The target is the PrcB C-terminal sequence from Flavobacterium: MKKILLLFTGLLLVACSDDATTVASAPQDQNVNFQLVGKGNLYGGSSENISQQNLVINSQTEWDALKAAMDAVNNTTYQFTQTDVDFEHYQVLAIFDEVKMSGGWTIDITDIAENQQNLLVNLDNIKTGDATTVITQPFEIVKIKRTGKPIVFE

The starting design is a 73-residue minibinder: QPSSLNPEQERQLRQISRQQAEFVRQMQASGEAEGLTRPEQNQVFVERNPGIREQMEELARAQEENRERRRQQ

Computed backbone of the complex, before any changes:
């Protein structure tokens, strides 16, 4: 009698691991440097009225409007660095997470990678909350040199 | 980017936000906010409103459950 144990082994384990490893180990991407402008949480109890969104800011007018919105309740942008942006050569990426009900959250640009077609902006929550009960909204804002490529958030 | 909260939970969050803003305005007008940062003033609201604290904790659990579900996909 022939046993069908080979189907179980071949179907489940080996191909998925090797394929995942191969994909993960061979990106064609180049790392892109970015400069921090501001990173933290909004503490206005969500009254800043900023939705969860990922923004590409290409002009002084857009940049001034975002700063005004972030400062609607508190002086959040007062602590920002590198706020003078040369929009001829730079653009701003502004990442707003959804509102949280605790402190201890971050939203993080973990990497920016350039491939043949796009800039890939990778996002994660490196810190995922603490035991406090408080309305917060994580953000990270950076500037990058323009590449002329579309920006994709992942 | 899907929200971690359903529409009813989003409404609950917005209601809490409005109540907090009103409470903090009253604290500031009465002078009770003197010497407190805005996060500290917001925390006084939560401390004085146990029902609100419970709602916020429930919303936080809902967000985490949805976040965990997405990570496993």

The target's site is mostly loops, including Tyr43 to Ser47, Val73 and Asn74, Glu98 to Ser102, and Thr133 to Ile135, with strand residues such as Trp105 and Lys127. Every structure here, and every gain, loss or tie, is computed rather than measured. Substitutions always change the binder, and each step is compared with the running best, initially the starting design.

Q: Arg53, in helix 3, rests against target Thr133 and hydrogen-bonds to it. Suppose p.Arg53Ile were introduced. What would happen to binding?

A: It is predicted to weaken greatly. Isoleucine still touches Thr133 but cannot form the bond. Losing arginine's reach or charge may also matter.

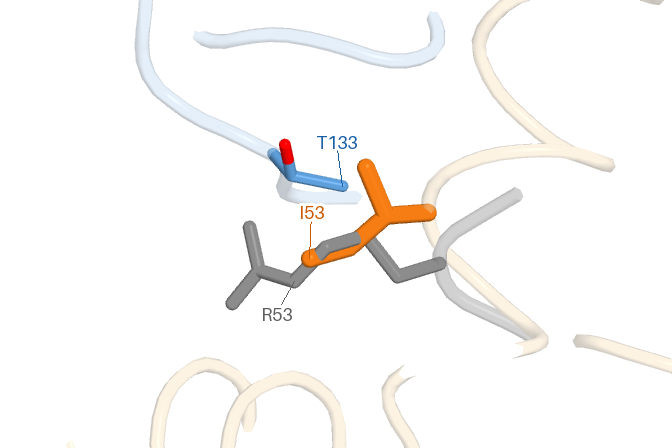
p.Arg53Ile beside target Thr133, with the old side chain gray, the new one orange and target residues blue. Each close-up shows one of several predicted models, with close polar atoms joined by dashes; a bond that most other predictions lack is treated as absent in the text.

Q: Loop residue Ser4 hydrogen-bonds to target Glu98. In helix 1, Arg14 grazes target Asn49, and Ser17 bonds to target Gly45 and Ser46. How does p.Ser4Ala + p.Arg14Lys + p.Ser17Lys compare with the running best?

A: It is predicted to bind more weakly. Ala4 keeps only its backbone bond, Lys14 makes no lasting contact, and Lys17 leans on target Ser46 and Val99. The lost serine bonds may be responsible.

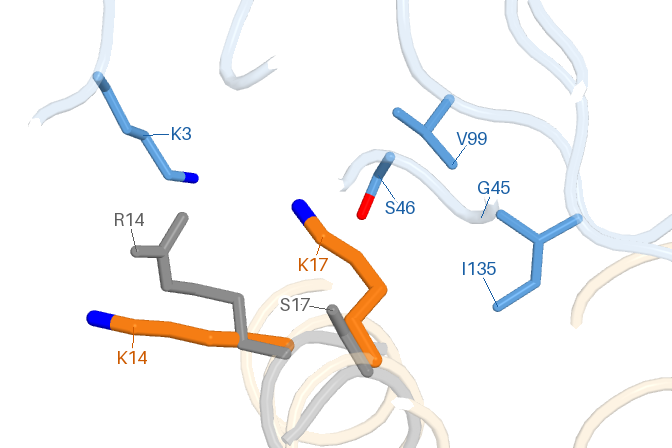
p.Ser17Lys and p.Arg14Lys near target Gly45, Ser46 and Val99, with the old binder laid onto the new pose.

Q: Met56, in helix 3, nestles among target Met101, Thr133, Val134 and Ile135. If we introduce p.Met56Glu, should we expect improvement?

A: No, expect a steep decline. Of those partners, glutamate keeps only Ile135. This largely nonpolar patch probably offers a charge little compensation for leaving water.

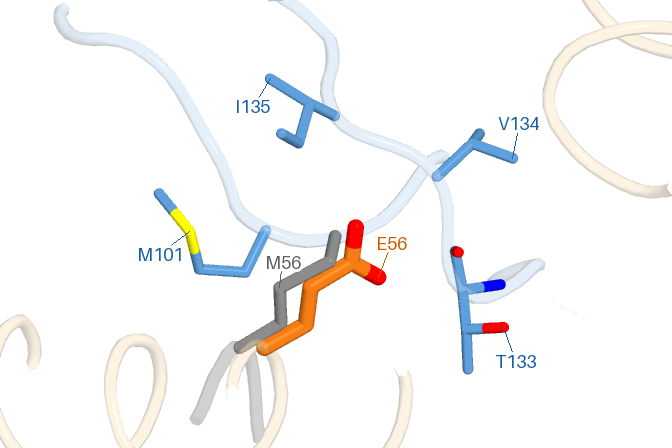
p.Met56Glu with target Met101, Thr133, Val134 and Ile135.

Q: Ser3 skims target Gln52 and Glu98, Ile16 skims target Ile135, and Val46, in helix 2, rests on target Thr133. Does p.Ser3Pro + p.Ile16Leu + p.Val46Ala strengthen the binder's hold?

A: No, predicted binding gets much weaker. All the new residues keep their predecessors' partners, so the contacts do not explain the drop.

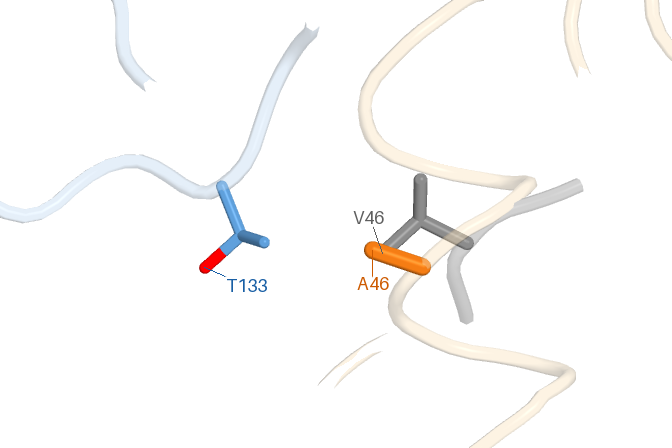
p.Val46Ala beside target Thr133.

Q: Gln1 lies against target Gln52, Pro2 brushes it, and Met56 fills the patch by target Met101. What would p.Gln1Thr + p.Pro2Leu + p.Met56Arg do to binding?

A: It would probably weaken greatly, and the model cannot place the binder reliably. A charge at position 56 is again a suspect, though the other substitutions may contribute.

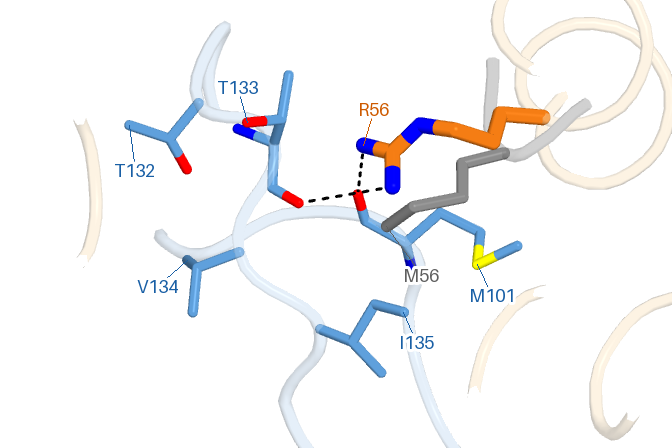
p.Met56Arg with target Met101 and Thr132 to Ile135.

Q: Gln20, in helix 1, only brushes target Gly45 and Ile135. How does p.Gln20Arg bind compared with the running best?

A: More weakly, the model predicts. Arginine bonds to the backbone of target Gly44 and touches Gly45, but leaves Ile135. The new bond may not repay the cost of confining a long, charged side chain.

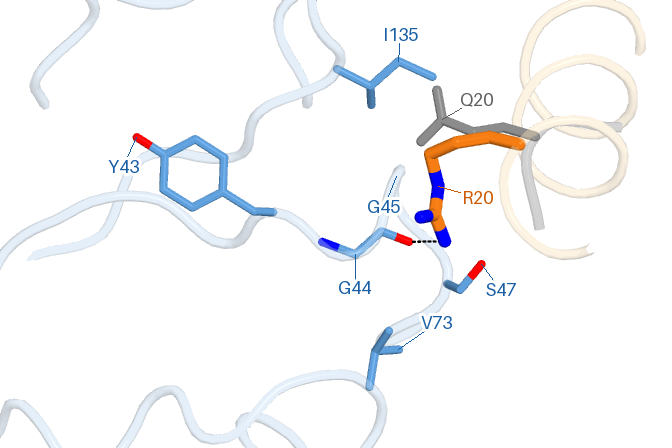
p.Gln20Arg near target Gly44, Gly45 and Ile135.

Q: Pro39, in helix 2, sits against target Tyr43, Met56 occupies its patch, and Arg67, in helix 3, lies on target Trp105. Should we expect p.Pro39Ile + p.Met56Tyr + p.Arg67Gln to improve the binder?

A: No, expect a large decline. Ile39 keeps Tyr43, but Tyr56 loses target Met101, and Gln67 trades Trp105 for a bond to target Glu98. A rigid ring may suit the patch less than flexible methionine, though no substitution is isolated.

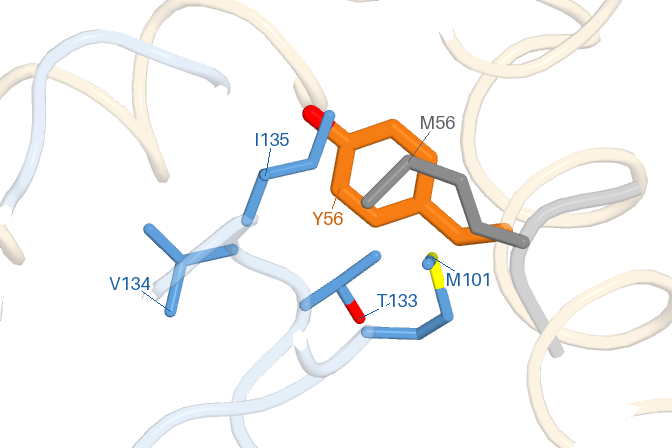
p.Met56Tyr with target Met101, Thr133, Val134 and Ile135.

Q: Gln20 lightly meets target Gly45 and Ile135, Val24 has no lasting partner, and Asn42, in helix 2, bonds to the backbone of target Tyr43. Does p.Gln20Trp + p.Val24Gln + p.Asn42Gln strengthen the hold?

A: Yes, predicted binding strengthens, and this becomes the running best. Trp20 settles against Gly45 and Ile135, while Gln42 reaches target Val134 and Ile135, bonding to the latter's backbone. Gln24 has no steady partner, and Arg53 loses its bond to target Thr133. Better coverage around Ile135 plausibly helps, but the credit cannot be divided.

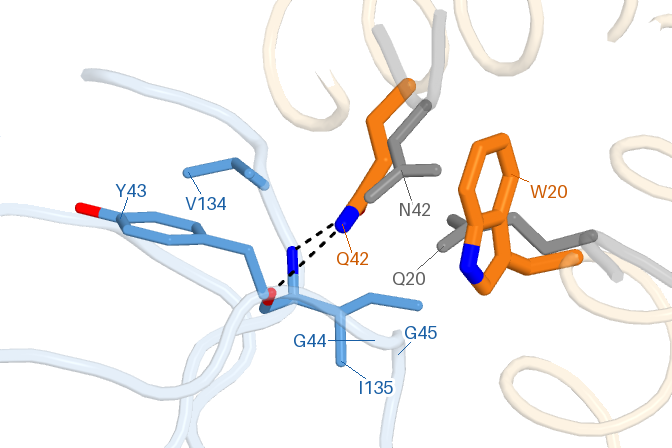
p.Asn42Gln and p.Gln20Trp near target Tyr43, Gly45, Val134 and Ile135.

Q: Arg14 now has no steady target partner. Suppose p.Arg14Asp were introduced. What would happen to binding?

A: Probably little change, so the running best stays. Aspartate also stays clear of the target, which likely explains why reversing the charge matters so little.

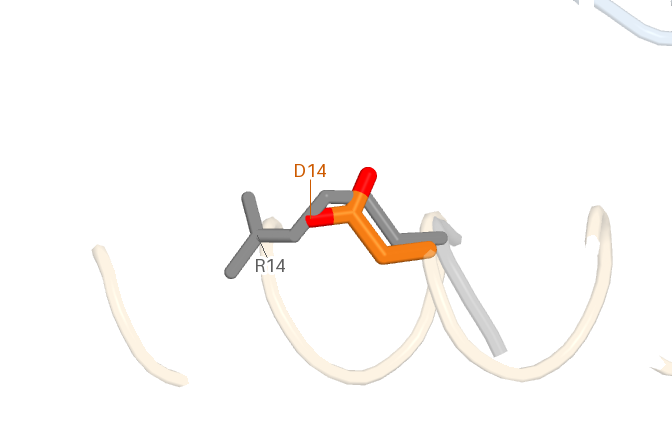
p.Arg14Asp, with no target residue close enough to draw.

Q: Arg53 now only grazes target Thr133. How does p.Arg53His compare with the running best?

A: It is predicted to bind more weakly. Histidine touches Thr133 and bonds to it, while binder Met56 loses target Val134. That bond alone is evidently insufficient, and arginine may help support the neighboring packing.

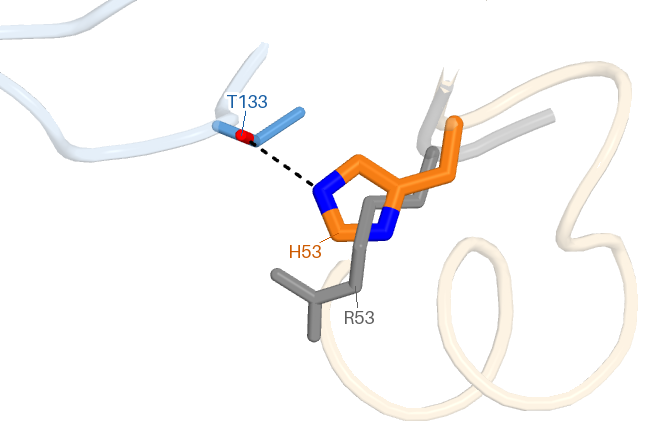
p.Arg53His beside target Thr133.

Q: Arg71, near the binder's end, makes no lasting target contact. Should we expect improvement from p.Arg71Tyr?

A: No, expect a decline. Tyrosine gains a hydrogen bond to target Asp124, so the contacts leave the loss unexplained.

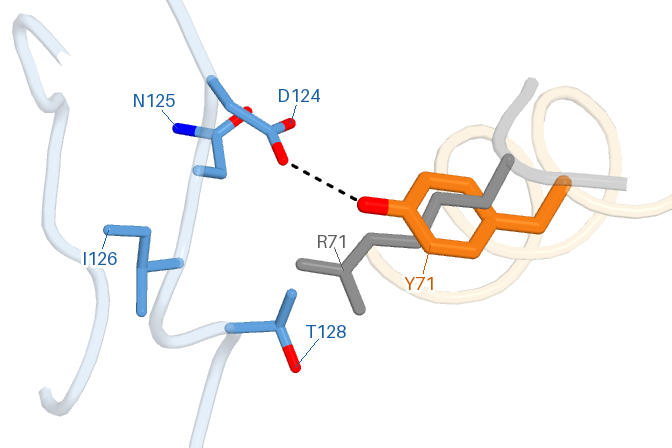
p.Arg71Tyr near target Asp124, Asn125 and Ile126.

Q: Arg38, in helix 2, touches and hydrogen-bonds to target Asn74. Does p.Arg38Pro strengthen the hold?

A: Yes, binding is predicted to strengthen, giving a new running best. Proline fits against target Tyr43 and Asn74. Binder Gln24 now bonds to Asn74, and Trp20 to the backbone of Tyr43. The compact ring may steady the helix's start and make room for these neighbors.

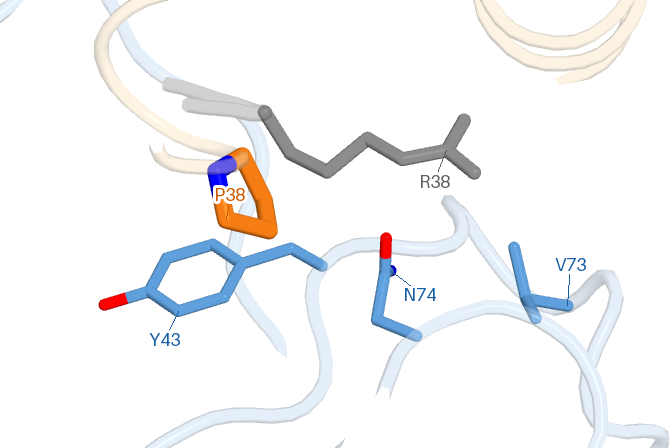
p.Arg38Pro with target Tyr43, Val73 and Asn74.

Q: Pro38 meets target Tyr43 and Asn74, Met56 fills its patch, and Glu64 lies against target Lys127. What would p.Pro38Lys + p.Met56Ser + p.Glu64Phe do to binding?

A: It would probably weaken. Lys38 keeps both partners and bonds to Asn74, but Ser56 scarcely reaches the target and Phe64 leaves Lys127. An underfilled patch is one plausible cause.

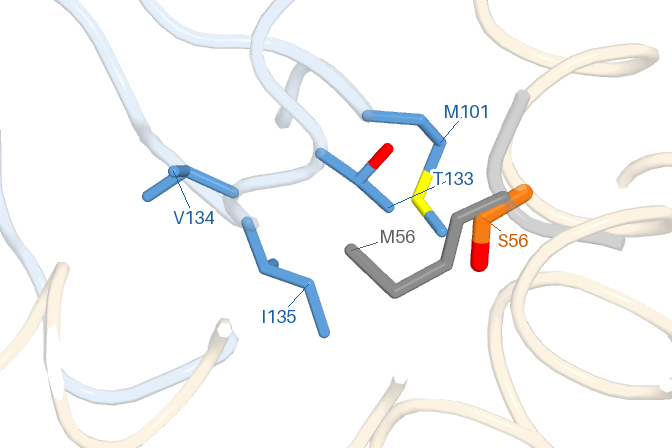
p.Met56Ser with target Met101, Thr133, Val134 and Ile135.

Q: Ala21 skims target Gly44 and Ser47, and Ala60 touches target Met101. Gln63 meets target Lys100 and bonds to the backbone of Val99 and Met101. How does p.Ala21Asn + p.Ala60Ser + p.Gln63Trp compare with the running best?

A: Its predicted binding is far weaker. Asn21 bonds to Gly44 and Ser47, Ser60 keeps Met101, and Trp63 spreads across target Glu98, Lys100, Met101 and Trp105. These contacts may not replace glutamine's backbone bonds, and binder Trp20 also loses target Ile135.

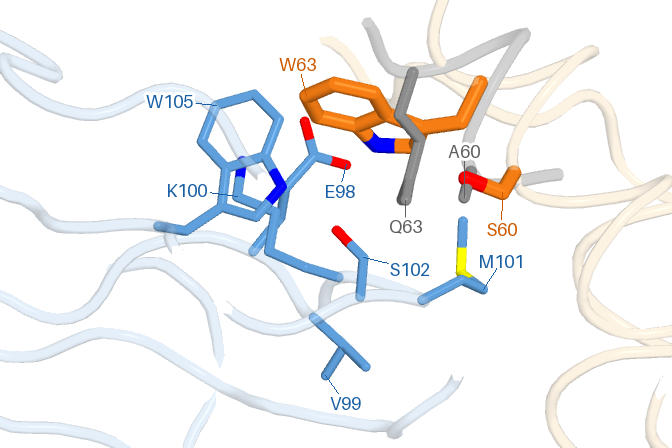
p.Gln63Trp and p.Ala60Ser with target Glu98 to Ser102 and Trp105.

Q: Leu13, in helix 1, rests against target Val99 and Met101. If we introduce p.Leu13Gln, should we expect improvement?

A: No, expect no meaningful change, and the running best stays. Glutamine keeps both contacts, suggesting that a similarly sized polar side chain can serve here.

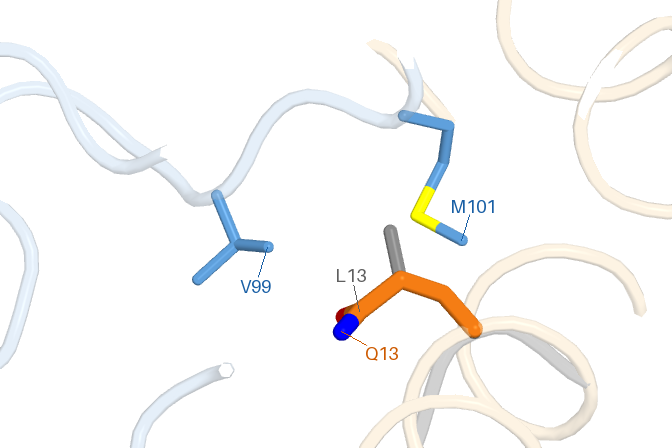
p.Leu13Gln beside target Val99 and Met101.

Q: Gln24 bonds to target Asn74, Gln42 to the backbone of target Ile135, and Gln63 to that of target Val99 and Met101. Does p.Gln24Val + p.Gln42Phe + p.Gln63Glu strengthen the hold?

A: No, predicted binding gets much weaker. All those bonds disappear, although Phe42 covers target Thr133 to Ile135. Glu63 also puts negative charge near target Glu98, so repulsion may add to the loss.

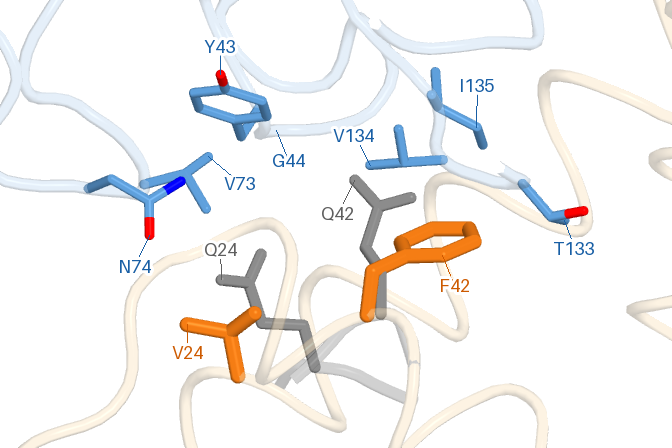
p.Gln42Phe and p.Gln24Val near target Val73, Asn74 and Thr133 to Ile135.

Q: Trp20 touches target Ile135 and bonds to the backbone of Tyr43, while Met56 and Ala60 both meet target Met101. Suppose p.Trp20His + p.Met56Val + p.Ala60Phe were introduced. What would happen to binding?

A: It would probably weaken. His20 shifts to target Gly44 and Gly45, Val56 loses target Met101 and Val134, and Phe60 meets target Met101 and Ser102. The added ring may not make up for the reduced reach at positions 20 and 56.

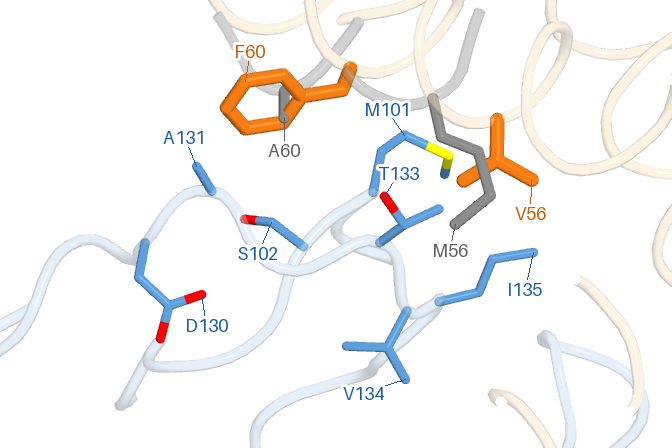
p.Met56Val and p.Ala60Phe near target Met101, Ser102 and Thr133 to Ile135.

The best design overall carries p.Gln20Trp + p.Val24Gln + p.Arg38Pro + p.Asn42Gln. It is predicted to bind far better than the start, with a confidently modelled interface.

Its sequence is: QPSSLNPEQERQLRQISRQWAEFQRQMQASGEAEGLTPPEQQQVFVERNPGIREQMEELARAQEENRERRRQQ

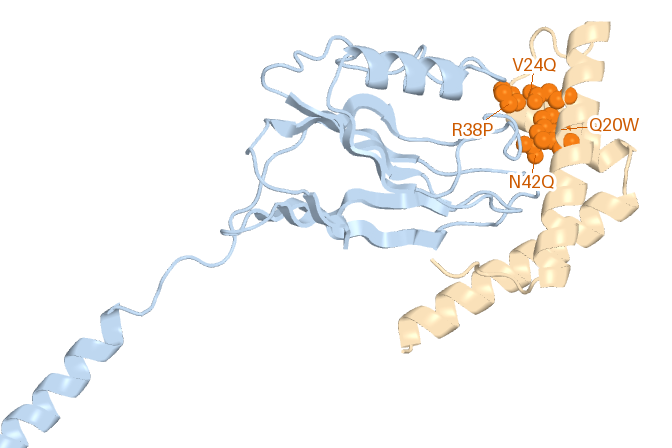
The final complex, with the target pale blue, the binder pale orange and side chains that differ from the start as orange spheres.

Against this target, the predictions favor a flexible, nonpolar methionine at binder position 56, spanning target Met101 and Thr133 to Ile135. They favor compact proline at 38, against target Tyr43 and Asn74. Tryptophan at 20 covers target Ile135, and neutral glutamines at 24, 42 and 63 bond to target Asn74, the Ile135 backbone and the backbone of Val99 and Met101, respectively. Support for these tryptophan and glutamine choices comes from combined substitutions.

Arginine is best kept at binder positions 53 and 71, whereas 13 tolerates glutamine and 14 tolerates aspartate. The predictions argue against charge at 56, arginine at 20 and, less directly, an acid near target Glu98 at 63. They also caution against treating an extra hydrogen bond as a gain in itself.